# Designing a minibinder against an HPF/RaiA family protein

A binder that lies across β-strands has to cover their nonpolar side chains without leaving the neighboring charges poorly paired. The target here, an HPF/RaiA family ribosome-associated protein from Bacteroidota, poses this problem: its site mixes leucine, isoleucine and alanine with histidine, glutamates and arginines. The starting design, a helical minibinder of 83 residues, meets it mainly with its first two helices and the loop between them.

Target sequence: MKIQFNTDKTIIGDERHEDFFTSQIATELDRFQSHISRIEAHLSDENGKKKGIGDMRCLLEARIEGKQPIAVSFQANTMEQAVSGALEKLKASLNTIIGHMQNH

Starting binder: QNFAFLRMLFKKLDSDSLSFLRAFRDVLEEYAEKLPPGDPRAEELRSIIAELDRVIAVGDDFKKDPEFERVKQRIKDFLEANQ

Predicted complex (target, then binder):
């Protein structure tokens, strides 16, 4: 499973953040990894840096063997919450698709 | 409000999937919901969303639909007007 990031460079140029989210995505999607060829992550900070309240957005796209890709998005106050929320939506969609393949 | 996420995603509309187009449509709706009631930007976004829903209904061949090129131009114009 390959993981690719597309980020706003003013927010995310820190290699440690990408490594952290790469590990999280790989760990949380491990049970689906035989079905997934690639994950694309799109991350953005919409409000900038001045206030404690954030507007962080994450879109995850999963390319699935023999199926159409799945894309999900989530908005949250922090980047960690935006990634986690998008991952939960993606897992729910993958559970539905894997359940259909298993019940076919 | 900053539309940076939409600008980043818009660059991929030509090269990406129907599922990406659905996710993009949902992001537009989230922006529209955050705008004040009666804001003309929200009305424009909802009109764009209605056009996108027709394109999405075409299915996997949506890129062949001439309406896809028109709605992309509408999105581009919106983003340029609201920098």
């Amino acid at each position: 499973m390959k993981i690719q990031f597309n980020t706003d460079k003013t927010i995310i140029g820190d290699e440690r953040h990408e490594d952290f989210f790469t590990s999280q995505i790989a760990t949380e999607l491990d049970r689906f990894q035989s079905h997934i060829s690639r994950i694309e992550a799109h991350l953005s900070d919409e409000n900038g840096k001045k206030k404690g309240i954030g507007d962080m957005r994450c879109l995850l796209e999963a390319r699935i063997e023999g199926k159409q890709p799945i894309a999900v998005s989530f908005q949250a106050n922090t980047m960690e919450q935006a990634v986690s929320g998008a991952l939960e939506k993606l897992k729910a969609s993958l559970n539905t698709i894997i359940g259909h393949m298993q019940n076919h | 409000q900053n539309f940076a996420f939409l600008r980043m995603l818009f660059k991929k509309l030509d090269s990406d999937s129907l599922s990406f187009l659905r996710a993009f449509r949902d992001v537009l709706e989230e922006y529209a919901e955050k705008l004040p009631p009666g804001d003309p930007r929200a009305e424009e976004l909802r009109s764009i969303i209605a056009e996108l829903d027709r394109v999405i209904a075409v299915g996997d061949d949506f890129k062949k639909d001439p309406e896809f090129e028109r709605v992309k131009q509408r999105i581009k114009d919106f983003l340029e007007a609201n920098q």

All structures and binding outcomes here are computed rather than measured. Each mutant is made from, and compared with, the current lead, initially the starting design. Residues belong to the binder unless assigned to the target.

## K12->Y and A23->L

K12 forms a salt bridge with target E40 and rests against target H42, while A23 meets target A71. For this pair, the model expects binding to fall sharply. The mutant cannot be placed reliably on the target, so contacts offer no explanation, and both mutations are dropped.

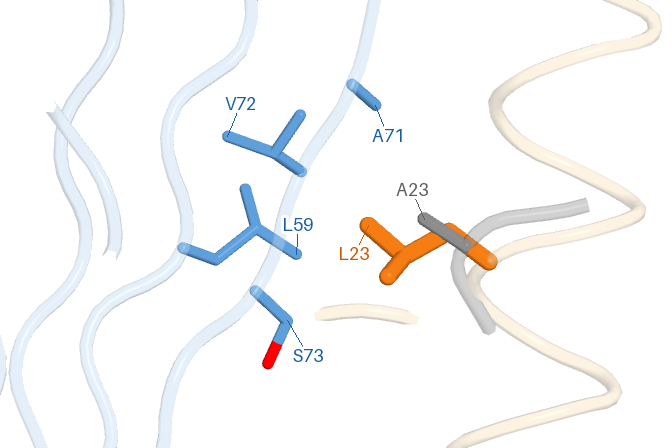
A23->L is shown near target L59, A71, V72 and S73, with the old side chain gray, the new one orange and target residues blue. These views use one predicted model apiece and draw its polar contacts as dashes; the text goes by what most predictions agree on, which may be fewer bonds.

## A4->S and S15->K

In helix 1, A4 hydrogen-bonds through its backbone to target E46, and S15 has no lasting target contact. With both mutations in place, the binder is predicted to outperform the current lead. S4 hydrogen-bonds to target D8 and E46, while K15 stays free. A hydroxyl suits these acidic neighbors, though its effect is not isolated. Both mutations are carried forward.

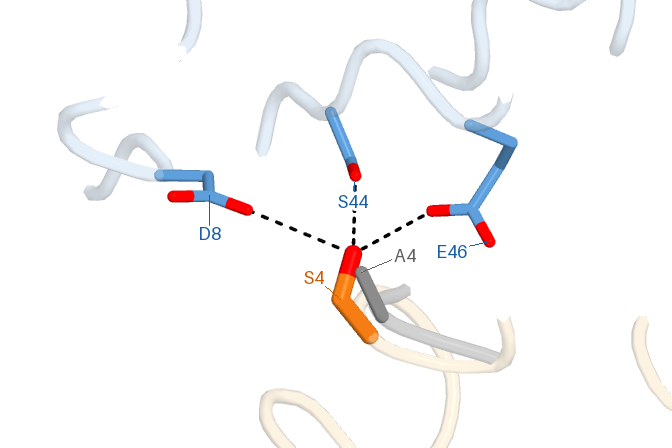
A4->S is shown with target D8, S44 and E46.

## D16->G and F20->V

Loop residue D16 pairs with target R63 but lies near the like charges of target E40 and E61. F20, in helix 2, covers target L59 and A71. This mutant's predicted affinity sinks far below the current lead's. No dependable binding arrangement emerges to separate the two effects, and the lead stands.

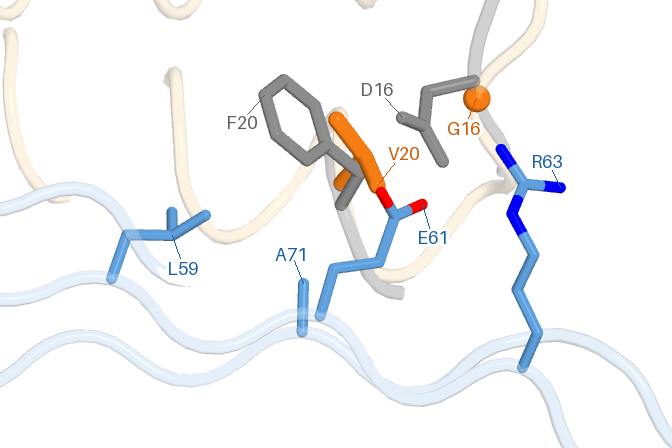
F20->V and D16->G are shown with target L59, E61, R63 and A71.

## K12->Y, A23->L and R70->A

K12 still engages target E40 and H42, close to the positive target R63. A23 touches target A71 and V72, and R70, in helix 4, makes no steady contact. Predicted binding is greatly reduced, and the complex is uncertain. Neither the lead's new residues nor A70 rescues the earlier pair, so the mutant is discarded.

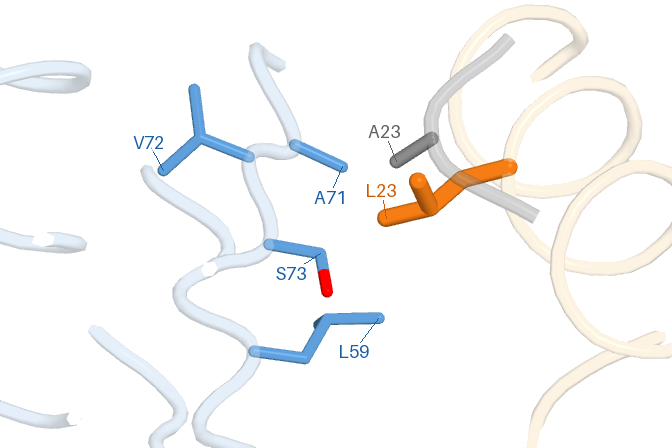
A23->L is shown with target L59, A71, V72 and S73.

## E30->M

E30, in helix 2, forms a salt bridge with target R57. For E30->M, the model expects binding to fall. Methionine lies along target R57, S73, F74 and Q75 but cannot pair with a charge, and the hydrogen bonds from N2 to target E46 and from S4 to target D8 and E46 disappear. These polar losses plausibly outweigh the added packing. E30 stays.

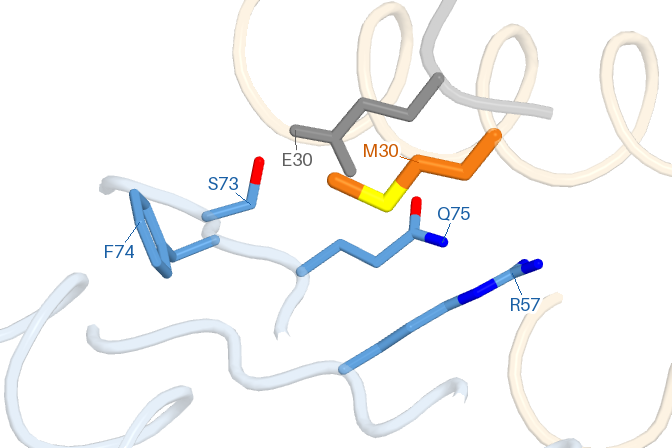
E30->M is shown with target R57, S73, F74 and Q75.

## K12->Y and A23->L

This pair now enters the S4/K15 lead by itself, replacing the lysine at target E40 and H42 and the alanine at target A71 and V72. The binder is predicted to underperform the current lead by a wide margin, again without a reliable placement. Leucine may crowd a space that fits alanine, but it has not been tested alone. Neither mutation is kept.

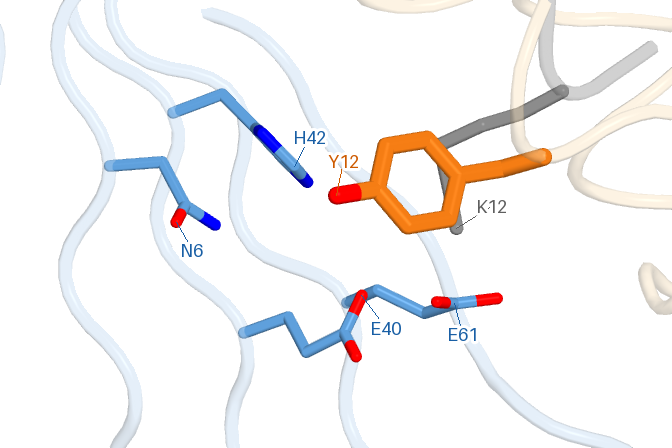
K12->Y is shown with target N6, E40, H42 and E61.

## F20->L

The F20 ring spans target L59 and A71. The leucine mutant's computed affinity sinks below the current lead's. L20 reaches only target A71. V27 gains contact with target R57, but S4 loses its hydrogen bonds to target D8 and E46, and F5 leaves target S44. The cost may therefore lie in a shift of the wider interface. F20 is retained.

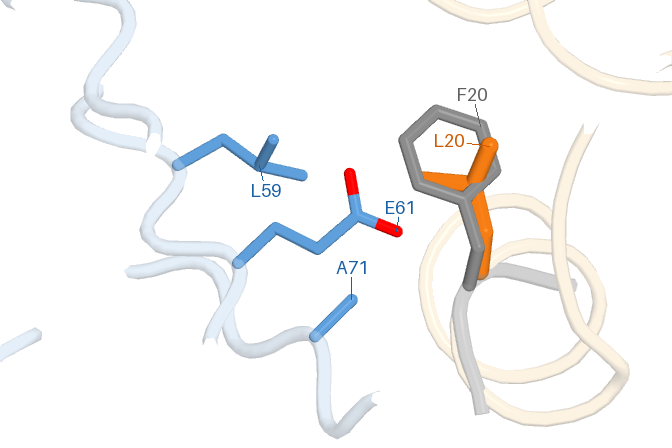
F20->L is shown with target L59, E61 and A71.

## N2->D, L9->A and S19->N

N2 hydrogen-bonds to the backbone of target E46, and L9 covers target H42 and L59. S19, in helix 2, touches target I70 and bonds to the backbone of target A71. Predicted binding drops steeply, with no trustworthy complex. Shortening L9 could leave a nonpolar gap, although any of the mutations might be responsible. All are dropped.

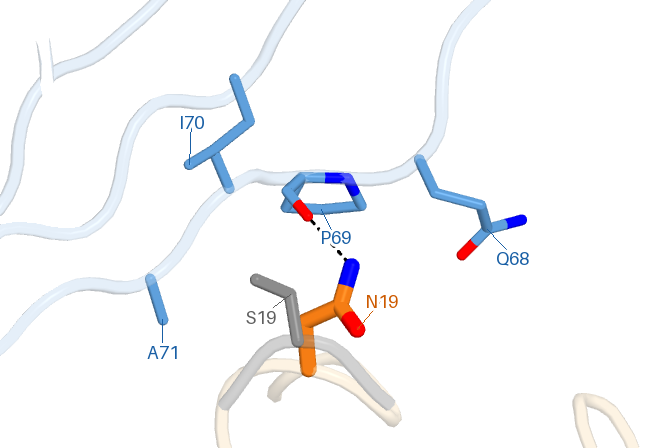
S19->N is shown with target Q68, P69, I70 and A71.

## K12->E, D16->N and F20->W

K12 and D16 form salt bridges with target E40 and R63, respectively, and F20 sits on target L59 and A71. The model expects binding to fall sharply and finds no convincing placement. E12 would face target E40 with a like charge, one possible cause among several. The lead is unchanged.

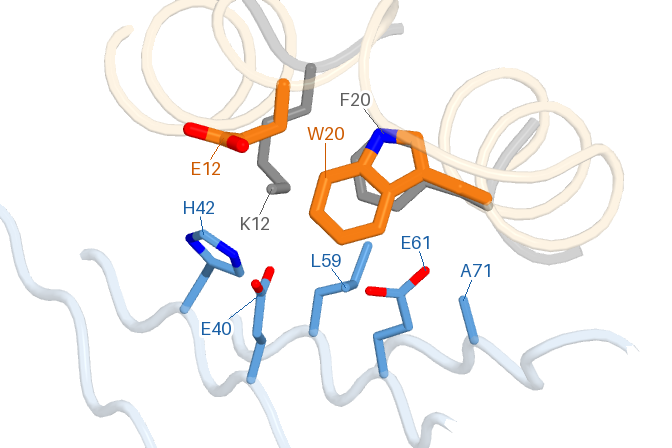
F20->W and K12->E are shown with target E40, H42, L59, E61 and A71.

## S4->A, S19->L and E30->A

S4 hydrogen-bonds to target D8 and E46, S19 bonds to the backbone of target A71, and E30 pairs with target R57. With these mutations in place, the binder is predicted to fare far worse than the current lead. Its position is unresolved, perhaps because polar side chains vanish from widely separated parts of the interface at once. None is kept.

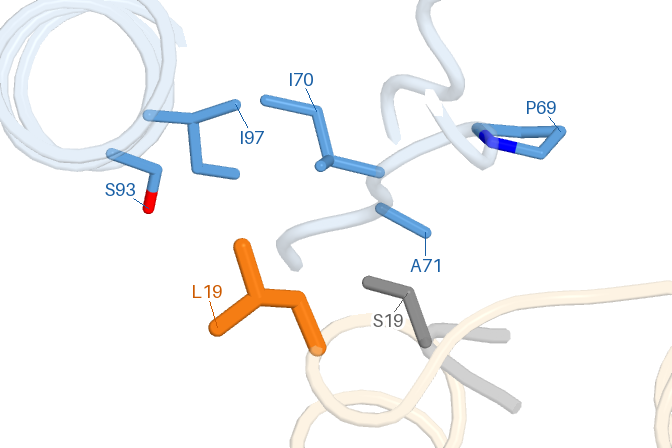
S19->L is shown with target P69, I70, A71, S93 and I97.

## K12->M

K12 combines a salt bridge to target E40 with packing against target H42, close to target R63. The methionine mutant's predicted affinity sinks below the current lead's. M12 preserves the histidine contact but seems to offer nothing in exchange for the lost polar interaction. K12 stays.

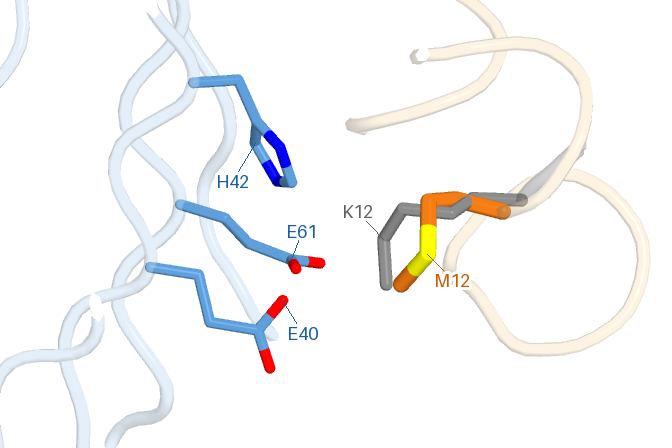
K12->M is shown with target E40, H42 and E61.

## F3->R, S19->M and D60->Y

Loop residues F3 and D60 only graze target E46 and Q68, respectively, while S19 meets target I70 and the backbone of target A71. Predicted binding is greatly reduced, with no reliable complex, and the mutant is discarded. Every larger residue tried at position 19 has shared this result, but always alongside other mutations.

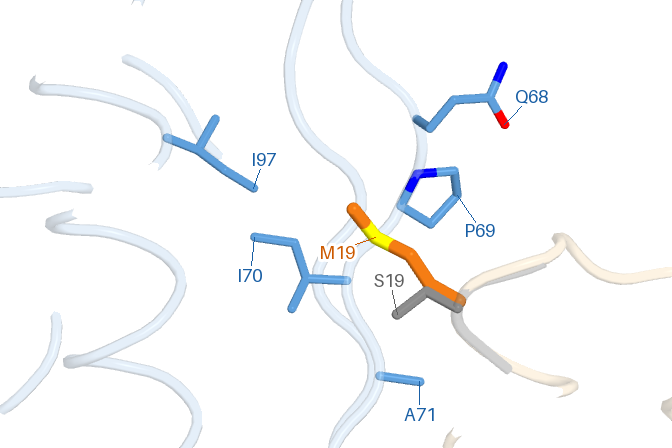
S19->M is shown with target Q68, P69, I70, A71 and I97, the mutant being laid onto the earlier design's pose.

## K12->Y, V27->L and E51->D

K12 engages target E40 and H42. V27, in helix 2, brushes target R57 and S73, and E51, in helix 3, has no steady contact. For this combination, the model expects binding to rise.

Y12 lies against target H42 and N6 and hydrogen-bonds to the latter. L27 lightly touches target L59 and S73, and D51 stays free. M8 gains target L43, and D16 and S17 engage target E61, while S19, F20 and A23 lose contacts with target A71. Tyrosine plausibly supplies both packing and a polar partner, though its share is not isolated. The earlier tyrosine mutants all carried L23, which now looks the likelier liability. All three mutations are carried forward.

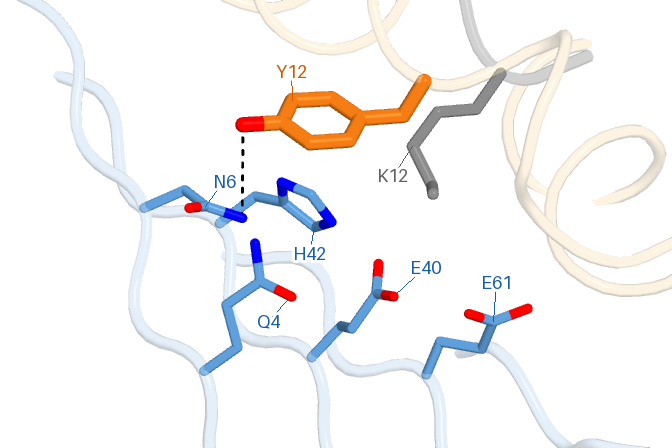
K12->Y is shown with target Q4, N6, E40, H42 and E61.

## Y12->N and S17->H

Y12 contacts target N6 and H42. Loop residue S17 hydrogen-bonds to target E61 through its backbone and side chain, and touches target P69. The mutant is predicted to underperform the current lead badly. N12 hardly reaches target H42, H17 keeps only target P69, and D16 loses its packing against target E61. Losing both the ring and the serine's bonds is a likely cause. Y12 and S17 stay.

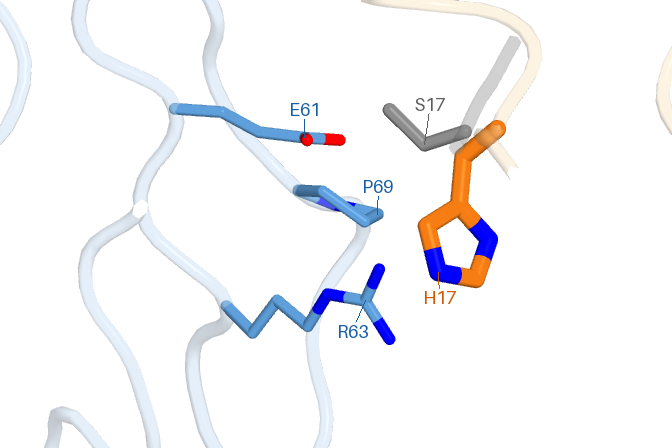
S17->H is shown with target E61, R63 and P69.

## D16->G

D16 pairs with target R63, but presses against target E61 and lies near target E40. The glycine mutant's predicted affinity rises above the current lead's. G16 only skims target E61 and R63, and F20 now reaches target E61. Relief of charge repulsion appears to be worth more than the salt bridge in this setting. G16 is carried forward.

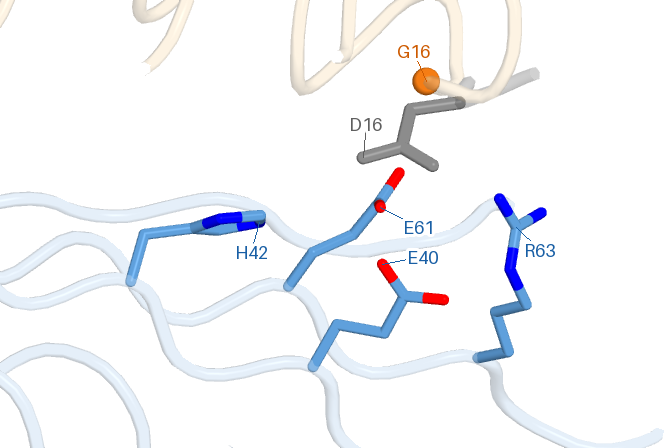
D16->G is shown with target E40, H42, E61 and R63.

## Q1->S and F20->V

Q1, at the N-terminus, has no lasting contact, and F20 now lies on target L59 and E61. Predicted binding improves. V20 keeps only target E61, and S1 grazes target N47 and G48. N2 loses its bond to target E46, but S4 and F5 now form backbone-to-backbone hydrogen bonds with target E46 and D45, respectively, and S4 meets target N47.

This reseating may explain the gain, though neither mutation can be credited alone. G16 and V20 together were predicted to bind far worse in an earlier lead, so their value evidently depends on the surrounding sequence. Both new mutations are carried forward.

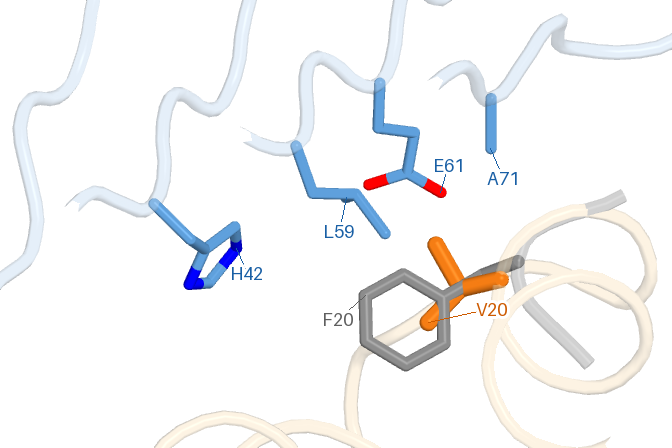
F20->V is shown with target H42, L59, E61 and A71.

## K15->E and E30->D

K15 now hydrogen-bonds through its backbone to target R63. E30 pairs with target R57, near the like charge of target E46. For these mutations, the model expects binding to fall sharply. Both of those bonds survive, so local contacts do not explain the result. However, S4 and F5 lose their new backbone pairing, and S4 leaves target N47, again suggesting sensitivity at the start of helix 1. Both mutations are dropped.

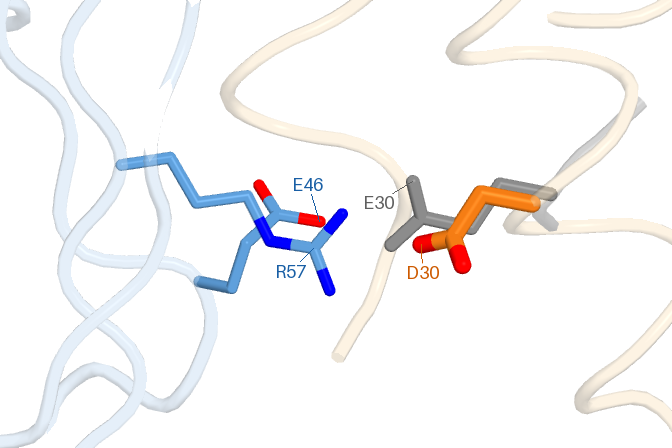
E30->D is shown with target E46 and R57.

## The resulting design

The best design carries Q1->S, A4->S, K12->Y, S15->K, D16->G, F20->V, V27->L and E51->D. It is predicted to bind far better than the starting design, with a confidently modelled interface.

Final binder: SNFSFLRMLFKYLDKGSLSVLRAFRDLLEEYAEKLPPGDPRAEELRSIIADLDRVIAVGDDFKKDPEFERVKQRIKDFLEANQ

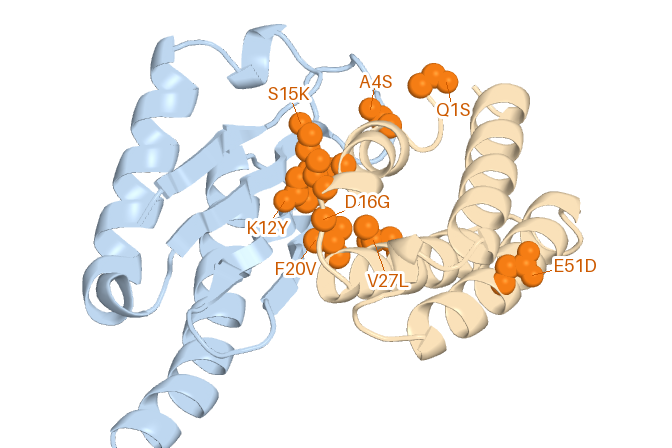
The final complex is shown with the target pale blue, the binder pale orange and side chains that differ from the start as orange spheres.

## What this target wants from a binder

The predictions favor a hydrophobic face on helix 1, with F5, M8 and L9 covering the region around target H42, S44 and L59. Beside it, S4 and F5 pair with the backbone of target D45 and E46. Position 12 appears to suit a ring with a polar tip: in the final model, Y12 lies against target E40, H42 and E61 and hydrogen-bonds to the last.

Around the loop, the predictions favor small, uncharged residues: G16 near the target's glutamates, S17 bonding to target E61, and S19 bonding to the backbone of target P69. Along helix 2, they favor valine at position 20 in the final setting, alanine at 23, and glutamate at 30 to pair with target R57. L27 also rests on that arginine, and Y31 hydrogen-bonds to target E46.

The predictions argue against an acidic side chain facing target E40 and E61, and against trading polar contacts for methionine at positions 12 or 30. Larger residues at 19 or 23 are also suspect, although that evidence comes only from combined mutations.